A strand with exposed backbone, flanked by hydrophobic side chains and acidic loops, poses a mixed chemical problem. A binder must replace the water around polar groups with hydrogen bonds of its own while fitting the oily surfaces between them. Such a site, on a Magnetobacterium protein containing a molybdopterin-guanine dinucleotide biosynthesis protein B (MobB) domain, was the target of a 63-residue minibinder.

Target sequence: MIVCIGGAHSGCGKTTLAEGLLATLGGRWGAIKYTRTAFYTGIISDRQTLLQEGKDTARLLGAGAVEVVWVQAPFHELEEVLGMALCCDALNDVDGIIVEGNSPIEFLRSDLVVFVYGRDMARVKEHSKQAIERASIVVVRDGSITDTLANALEGKKICSVCTIDEENEVYNDCLSVITDDIKNRQLDKMGCF

Starting binder: MAKFIIYVPGGISFEEARKLIEEEAKKLNLRIASAEYVEPNIIIFYLEREDGSPVENQYYRKN

Folding the sequences together gives this model.
């Protein structure tokens, strides 16, 4: 089970959503965080180092990821490095993997893609097009959807929230929509109805 | 585990690659423990924590 989380820009709430999913999903979940580099590839799963790294990897571990693999790579090396990360011993014994980032979505056979918009729906950074196209679930802010955008997101499940905040009831309902979708996909992979 | 992999197309030396990876590792409070050539143009740098504590399950030493 591979779940990818893409987002419109830095600070739109991708990591907070990943934390919420990790805190509410049953079983053992790992995570992959991608950072683009200019010339080298890094694969880091050392817990002490990932907690010291500070922001996203430490948050994923703190939210309940049993293991986190930090992938650093140039974009042109990403497909190969994602394959190495998925085969990493740290991720051997997990029920699913949450992958944070837009670029990994282009190279993964993910079971679910969730895309998070910020408050400004026009603010969408490079490499988001594939993430949006592949997303089955989209998280948006209240009052940000026009008729034009609703048509552009046709066929997707849309979660509308005021804020991405674990104490917010509407956001927690959005998490339930996503976790229920994941559970249904897990049952389908097992051949159960 | 903590490792950096550098693909060295022709034009940089092992010493240039080591210096670059040392700088990146220092940002994470890591240092190079060992290095391995996989192919003529691929170097794997295995890292360890600067405080001397071992990197869990990924510690590797080349003979």
């Amino acid at each position: 089970m591979i779940v990818c989380i893409g987002g419109a820009h830095s600070g739109c709430g991708k990591t907070t959503l990943a934390e919420g999913l990790l805190a509410t999903l049953g079983g053992r979940w790992g995570a992959i965080k991608y950072t683009r580099t200019a010339f080298y590839t890094g694969i880091i799963s050392d817990r002490q180092t990932l907690l010291q790294e500070g922001k996203d990897t430490a948050r994923l571990l703190g939210a309940g990821a049993v293991e986190v693999v930090w992938v650093q790579a140039p974009f042109h090396e990403l497909e190969e490095v994602l394959g190495m990360a998925l085969c990493c011993d740290a991720l051997n014994d997990v029920d699913g993997i949450i992958v944070e980032g837009n670029s990994p979505i282009e190279f993964l056979r993910s079971d679910l893609v969730v895309f998070v918009y910020g408050r400004d729906m026009a603010r969408v950074k490079e490499h988001s097009k594939q993430a949006i196209e592949r997303a089955s679930i989209v998280v948006v802010r209240d009052g940000s959807i026009t008729d034009t955008l609703a048509n552009a997101l046709e066929g997707k499940k849309i979660c509308s929230v005021c804020t991405i905040d674990e104490e917010n009831e509407v956001y927690n309902d959005c998490l339930s929509v996503i976790t229920d979708d994941i559970k249904n996909r897990q049952l389908d992979k097992m051949g159960c109805f | 585990m903590a490792k950096f992999i550098i693909y060295v197309p022709g034009g940089i030396s092992f010493e240039e690659a080591r210096k670059l990876i040392e700088e990146e590792a220092k940002k994470l409070n890591l240092r190079i423990a060992s290095a391995e050539y996989v192919e003529p143009n691929i170097i794997i740098f295995y890292l360890e924590r600067e405080d001397g504590s071992p990197v869990e399950n990924q510690y590797y030493r080349k003979n």

All structures and outcomes below were predicted by a structural model and, however plausible, remain untested by experiment.

The starting binder paired its first strand with the target's Thr41 and Ile43, and laid a helix against the target's Phe39, Tyr40 and Trp70. Each variant carried mutations in the binder and was compared with the current lead, initially this starting design.

The first variant, with phenylalanine in place of Arg49 and aspartate in place of Glu56, ranked far lower. Arg49 had formed a salt bridge with the target's Asp46 and a hydrogen bond to its Gln48, while the backbone of Glu56 had bonded to Asp46. Phenylalanine cannot supply arginine's polar contacts, but the variant had no reliable pose against which to check that explanation.

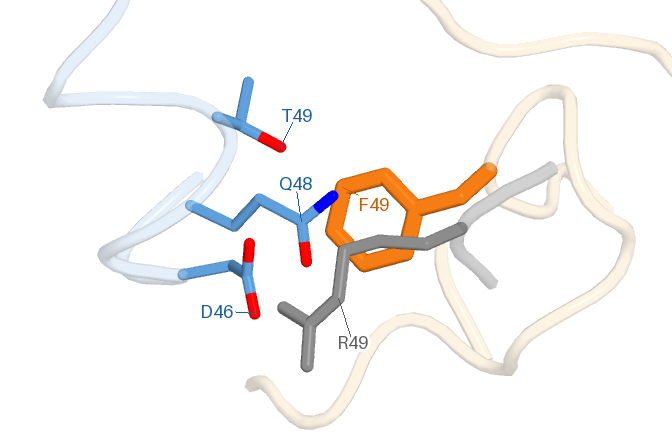
Phenylalanine in place of Arg49 near the target's Asp46, Gln48 and Thr49, with the old side chain gray, the new one orange and target residues blue. In every panel, a dashed line is a polar contact in that particular model; only those that persist from model to model count as bonds in the text.

Valine in place of Ile5, together with arginine in place of Leu20, ranked lower. Ile5 had paired through its backbone with the target's Thr41, and Leu20 had rested against the target's Phe39. The new binding geometry was uncertain, though a charged side chain may have covered that ring less well than leucine.

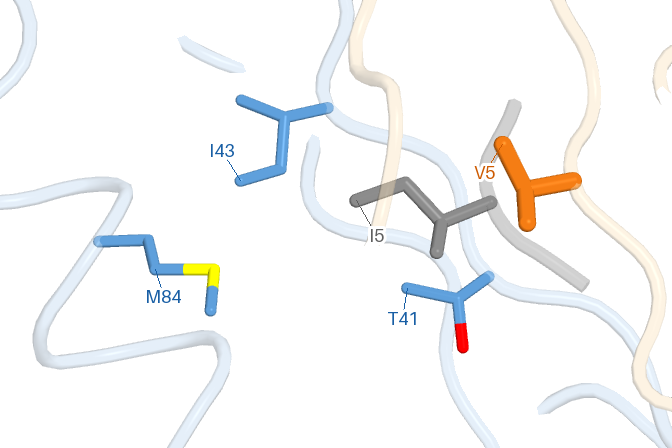
Valine in place of Ile5, with the target's Thr41, Ile43 and Met84.

With tyrosine in place of Leu30 and alanine in place of Val55, the design ranked lower. Leu30 had only grazed the target's Thr49, and Val55 had lain against its Asp46. The variant could not be placed with confidence, so added bulk at one position and lost packing at the other both remained possible causes.

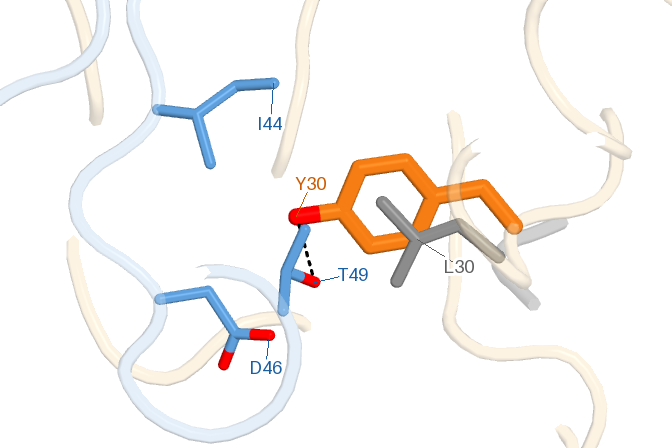
Tyrosine in place of Leu30, with the target's Ile44, Asp46 and Thr49.

A variant carrying isoleucine in place of Phe4 and threonine in place of Leu28 ranked far lower. Phe4 had covered the target's Tyr40, Gly42 and Ile44, and Leu28 had met its Trp70. Both mutations reduced the nonpolar surface on offer, which may be why no convincing complex emerged.

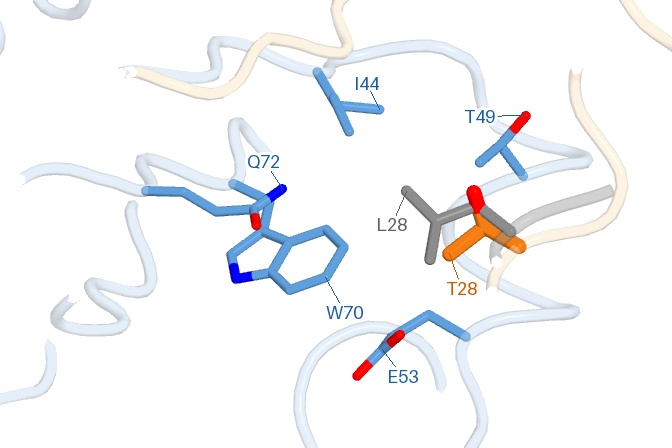
Threonine in place of Leu28, with the variant laid onto the earlier pose near the target's Thr49 and Trp70.

Tyrosine in place of Ile6 and tryptophan in place of Leu20 gave a design that ranked far lower. Both original side chains had touched the target's Phe39. Large rings might have crowded it, although the modelled arrangement was too doubtful to show this.

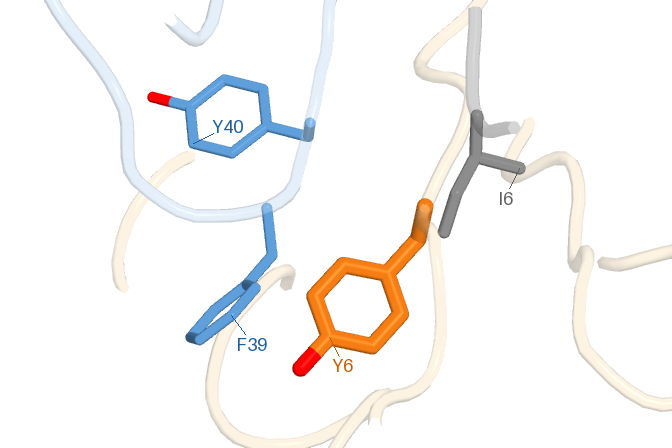
Tyrosine in place of Ile6, beside the target's Phe39 and Tyr40.

The next variant combined tryptophan in place of Phe4, alanine in place of Ile6 and lysine in place of Gln58. It ranked higher and became the current lead. Trp4 kept contact with the target's Tyr40 and added a hydrogen bond to its Gln72, something an indole can donate and a phenyl ring cannot. Lys58 formed a salt bridge with the target's Glu67, whereas glutamine had merely brushed its Ser45.

Ala6 still touched the target's Phe39, which now also met the binder's Pro9 and Ile21 and paired with the backbone of its Tyr7. The smaller alanine may have let this end of the strand settle closer, while at the other end Met1 lost its backbone pairing. No single mutation could be credited.

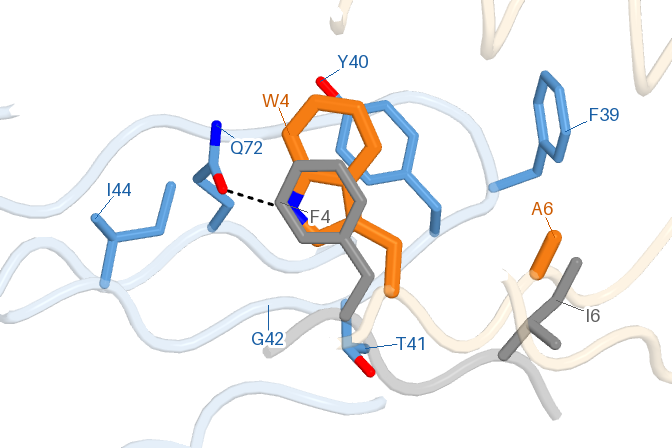
Tryptophan in place of Phe4 and alanine in place of Ile6, with the target's Phe39, Tyr40 and Gln72.

Arginine in place of Tyr7, with glycine in place of Tyr59, ranked far higher, and both mutations were carried forward. Tyr7 had leaned on the target's Glu77; Arg7 formed a salt bridge with it and preserved the strand pairing. Gly59 gave up tyrosine's packing against the target's Ser45, Val69 and Cys88 but bonded to the backbone of its Asp89. Nearby, the binder's Tyr60 reached the target's Cys88, and the binder's Arg61 traded a salt bridge with Asp89 for a bond to the target backbone at Leu86. Matched charges and a more pliable tail could each have contributed.

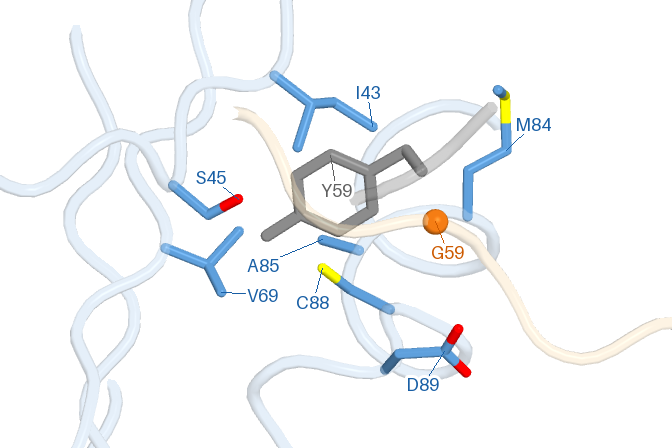
Glycine in place of Tyr59, with the target's Ser45, Val69, Cys88 and Asp89.

The ranking hardly moved with valine in place of Ile5, asparagine in place of Gly59 and glutamine in place of Asn63, and the current lead stood. Val5 kept the backbone bond to the target's Thr41. Asn59 lost glycine's backbone bond but lay against the target's Ile43 and Cys88, which the binder's Tyr60 no longer touched, suggesting a roughly even exchange. Neither residue at position 63 held steadily to the target.

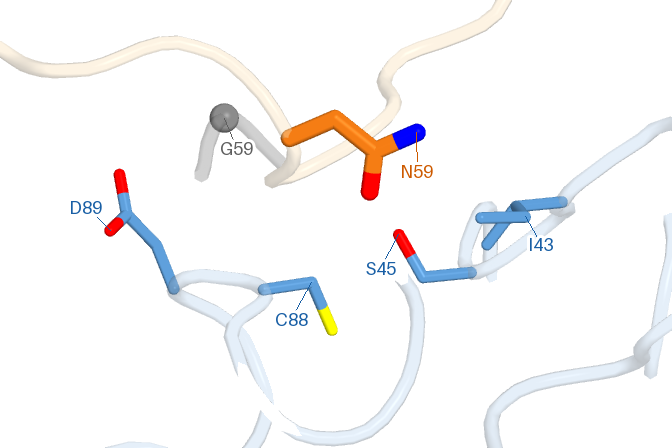
Asparagine in place of Gly59, with the target's Ile43, Cys88 and Asp89.

Leucine in place of Arg7 and arginine in place of Lys27 together ranked lower. Leu7 retained the backbone bond to the target's Phe39 but could not form the salt bridge to its Glu77. Lys27 had scarcely reached the target and Arg27 made no lasting contact, so the lost charge pair was the likelier cause, although the binder's Leu28 and Arg61 also lost contacts.

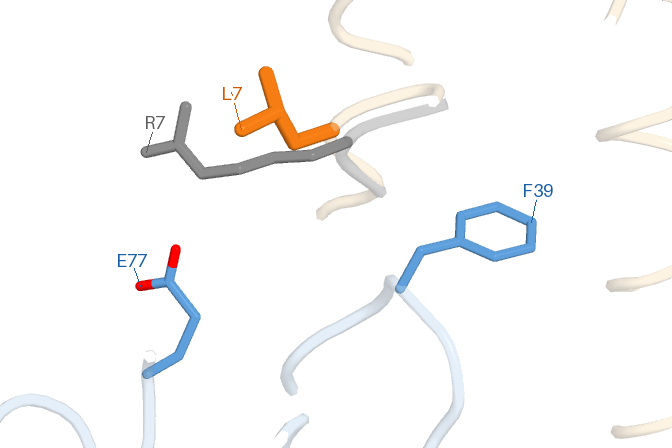
Leucine in place of Arg7, with the target's Phe39 and Glu77.

A variant with glutamine in place of Asn57 and phenylalanine in place of Arg61 ranked about level with the current lead and was not kept. Gln57, also an amide, preserved the bonds to the target backbone at Ile43, Ser45 and Asp46, and added packing against the target's Ile44. Phe61 abandoned arginine's bonds to the target's Leu86, Cys87, Cys88 and Asn92. Either that network was worth less than it appeared, or glutamine offset its loss.

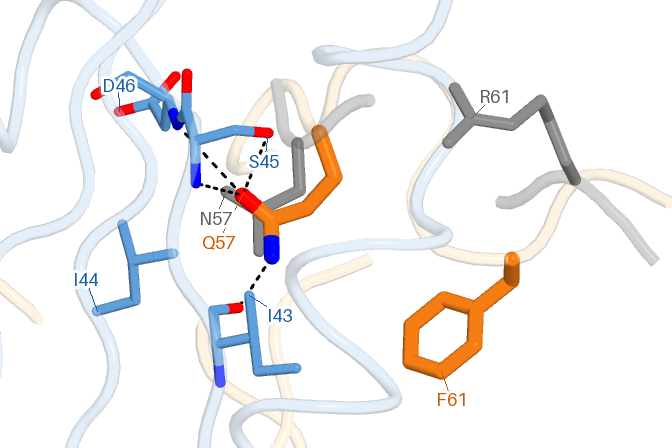
Phenylalanine in place of Arg61 and glutamine in place of Asn57, with the old binder laid onto the new pose beside the target's Ile43 through Asp46.

With serine in place of Ile5 and lysine in place of Tyr60, the binder ranked far lower. Tyr60 had covered a hydrophobic patch formed by the target's Ile43, Met84 and Cys88, whereas Lys60 only skimmed its Asp89. Ser5 maintained the backbone pairing, but serine favors strands less than isoleucine does. An uncovered patch, a less stable strand or both could account for the fall.

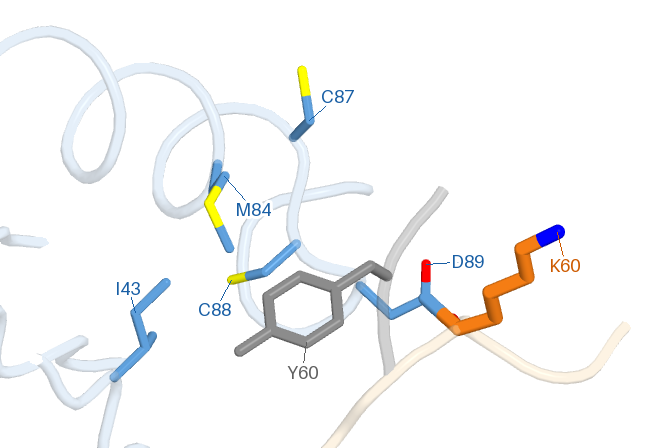
Lysine in place of Tyr60, with the target's Ile43, Met84, Cys88 and Asp89.

Methionine in place of Ile5 and serine in place of Gly59 left the ranking essentially unchanged, and neither was adopted. The new residues kept the backbone bonds to the target's Thr41 and Asp89, respectively. Such bonds require no particular side chain, which probably explained the tolerance. The binder's Arg61 again shed contacts without evident cost.

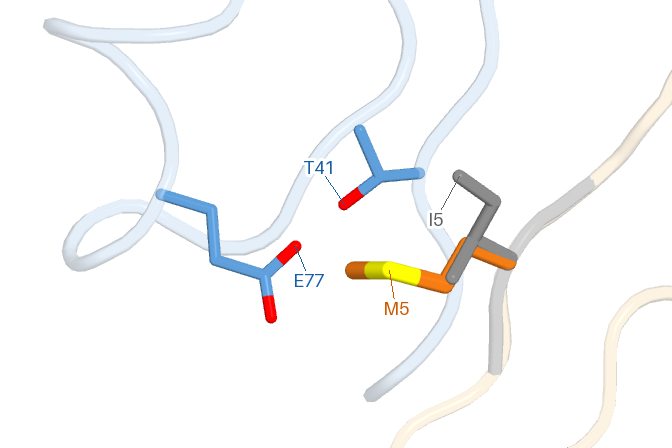
Methionine in place of Ile5, with the target's Thr41 and Glu77.

The combination of methionine in place of Ala6, glycine in place of Ala17 and tyrosine in place of Arg49 ranked lower. Met6 still touched the target's Phe39, but Gly17 lost alanine's contact with it and may also have loosened the helix. Tyr49 replaced the salt bridge to the target's Asp46 with hydrogen bonds to that residue and to the target's Thr49. These effects could not be separated.

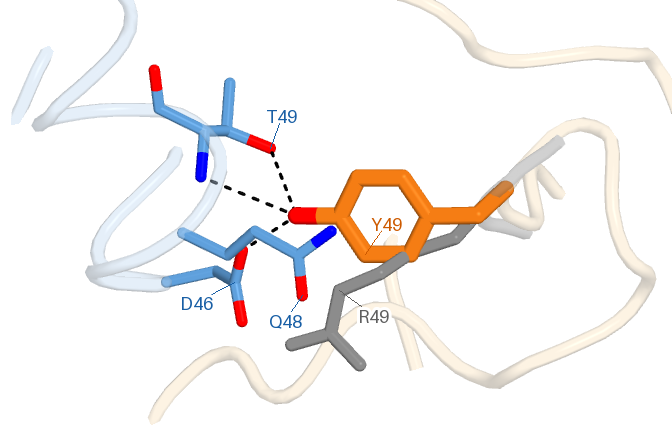
Tyrosine in place of Arg49, with the target's Asp46, Gln48 and Thr49.

Tyrosine in place of Arg49, now paired with proline in place of Arg61, ranked higher and became the current lead. Tyr49 hydrogen-bonded to the target's Asp46 and lay against its Gln48. Pro61 exchanged arginine's polar network for packing against the target's Met84, Cys87 and Cys88. Backbone pairing with the target's Asp89 shifted from the binder's Gly59 to Lys58, which also paired with the target's Ala90. Proline's rigid, nonpolar ring may have settled the tail against the hydrophobic patch. The result also suggested that the preceding variant had suffered from its changes at positions 6 or 17.

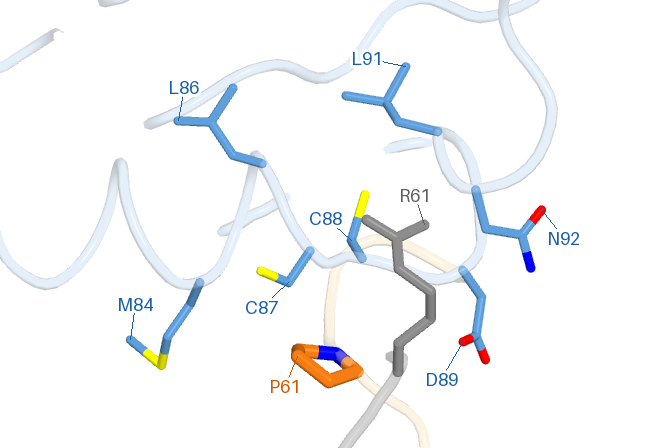
Proline in place of Arg61, with the target's Met84, Cys87 and Cys88.

Next came leucine in place of Ala2 and valine in place of Ile5, which ranked higher and were retained. Ala2 had made no persistent contact, whereas the longer Leu2 reached the target's Ile44. Val5 made the same backbone bond as isoleucine, and the binder's Asn57 recovered a bond to the target backbone at Asp46. The added hydrophobic contact was the simplest explanation, although leucine was never tested alone.

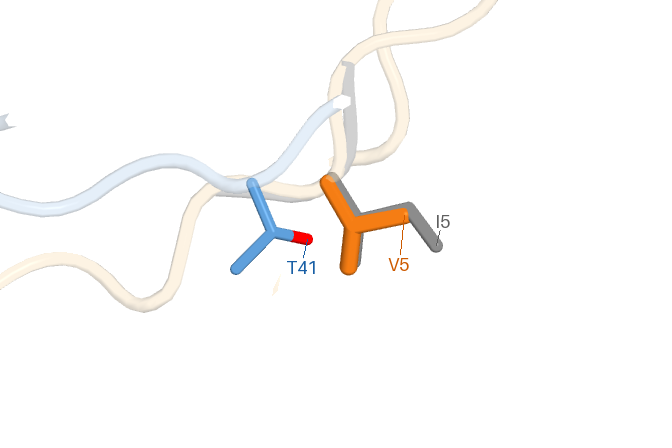
Valine in place of Ile5, beside the target's Thr41.

With glutamate in place of Pro54 and aspartate in place of Glu56, the design ranked about the same, and the current lead was kept. Position 54 had no stable contact before or after, and either acid at position 56 only grazed the target's Asp46. This tolerance hinted that phenylalanine had been the problem in the first variant, though the surrounding sequence had since changed.

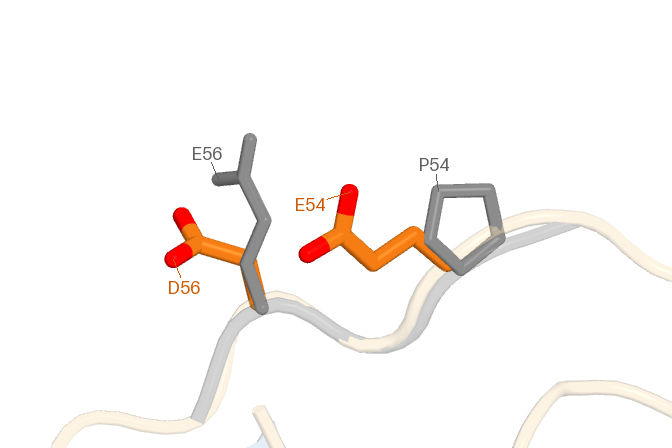
Aspartate in place of Glu56 and glutamate in place of Pro54, with no target residue near enough to be drawn.

A variant bearing methionine in place of Val5, lysine in place of Ala17 and alanine in place of Leu20 ranked lower. Met5 still paired with the target's Thr41, and both helix positions still touched its Phe39. However, the binder's Arg7 lost its backbone bond to Phe39 and Pro9 lost its packing there, even as Arg7 gained a salt bridge with the target's Glu80. Redistributing bulk around the ring may have displaced the end of the strand.

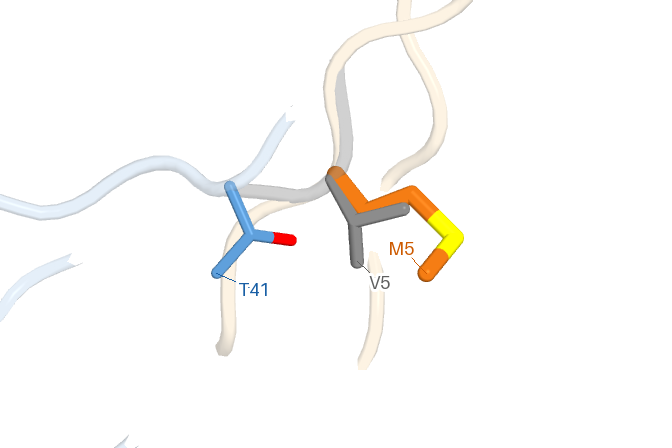
Methionine in place of Val5, beside the target's Thr41.

The best design overall was therefore the one that introduced Leu2 and Val5 and inherited Trp4, Ala6, Arg7, Tyr49, Lys58, Gly59 and Pro61. It ranked far higher than the starting binder, and its interface was predicted with confidence.

Final binder: MLKWVARVPGGISFEEARKLIEEEAKKLNLRIASAEYVEPNIIIFYLEYEDGSPVENKGYPKN

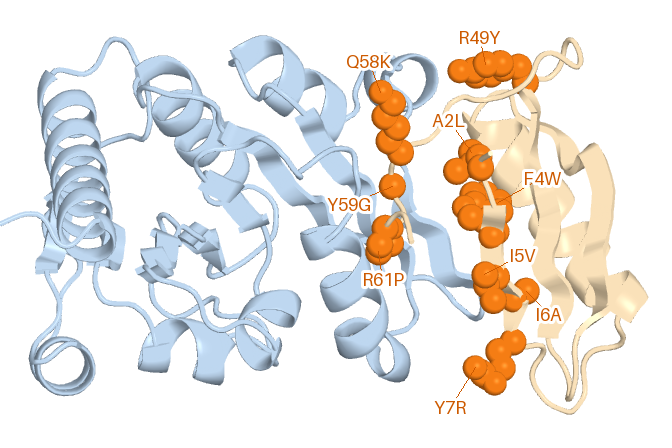
The whole final complex, with the target pale blue, the binder pale orange and side chains that differ from the start as orange spheres.

For this target, the predictions favored a binder strand paired with the target backbone at Phe39 and Thr41. Along that stretch they favored leucine at position 2 against the target's Ile44, a hydrogen-bonding aromatic at position 4 against its Tyr40 and Gln72, and a nonpolar residue at position 5. Arginine was preferred at position 7, although its salt bridge to the target's Glu77 was not among the final contacts. The target's Phe39 was best enclosed by alanines at binder positions 6 and 17, together with Pro9, Leu20 and Ile21.

Elsewhere, the predictions favored a hydrogen-bond donor at binder position 49 facing the target's Asp46, an amide at position 57, and a tail that paired with the target's Asp89 while Tyr60 and Pro61 covered the target's Ile43, Met84 and Cys87. The changes to avoid, each seen only alongside other mutations, were large rings or charges crowding the target's Phe39, glycine at binder position 17, smaller side chains at positions 4 and 28, and serine at position 5 or lysine at position 60.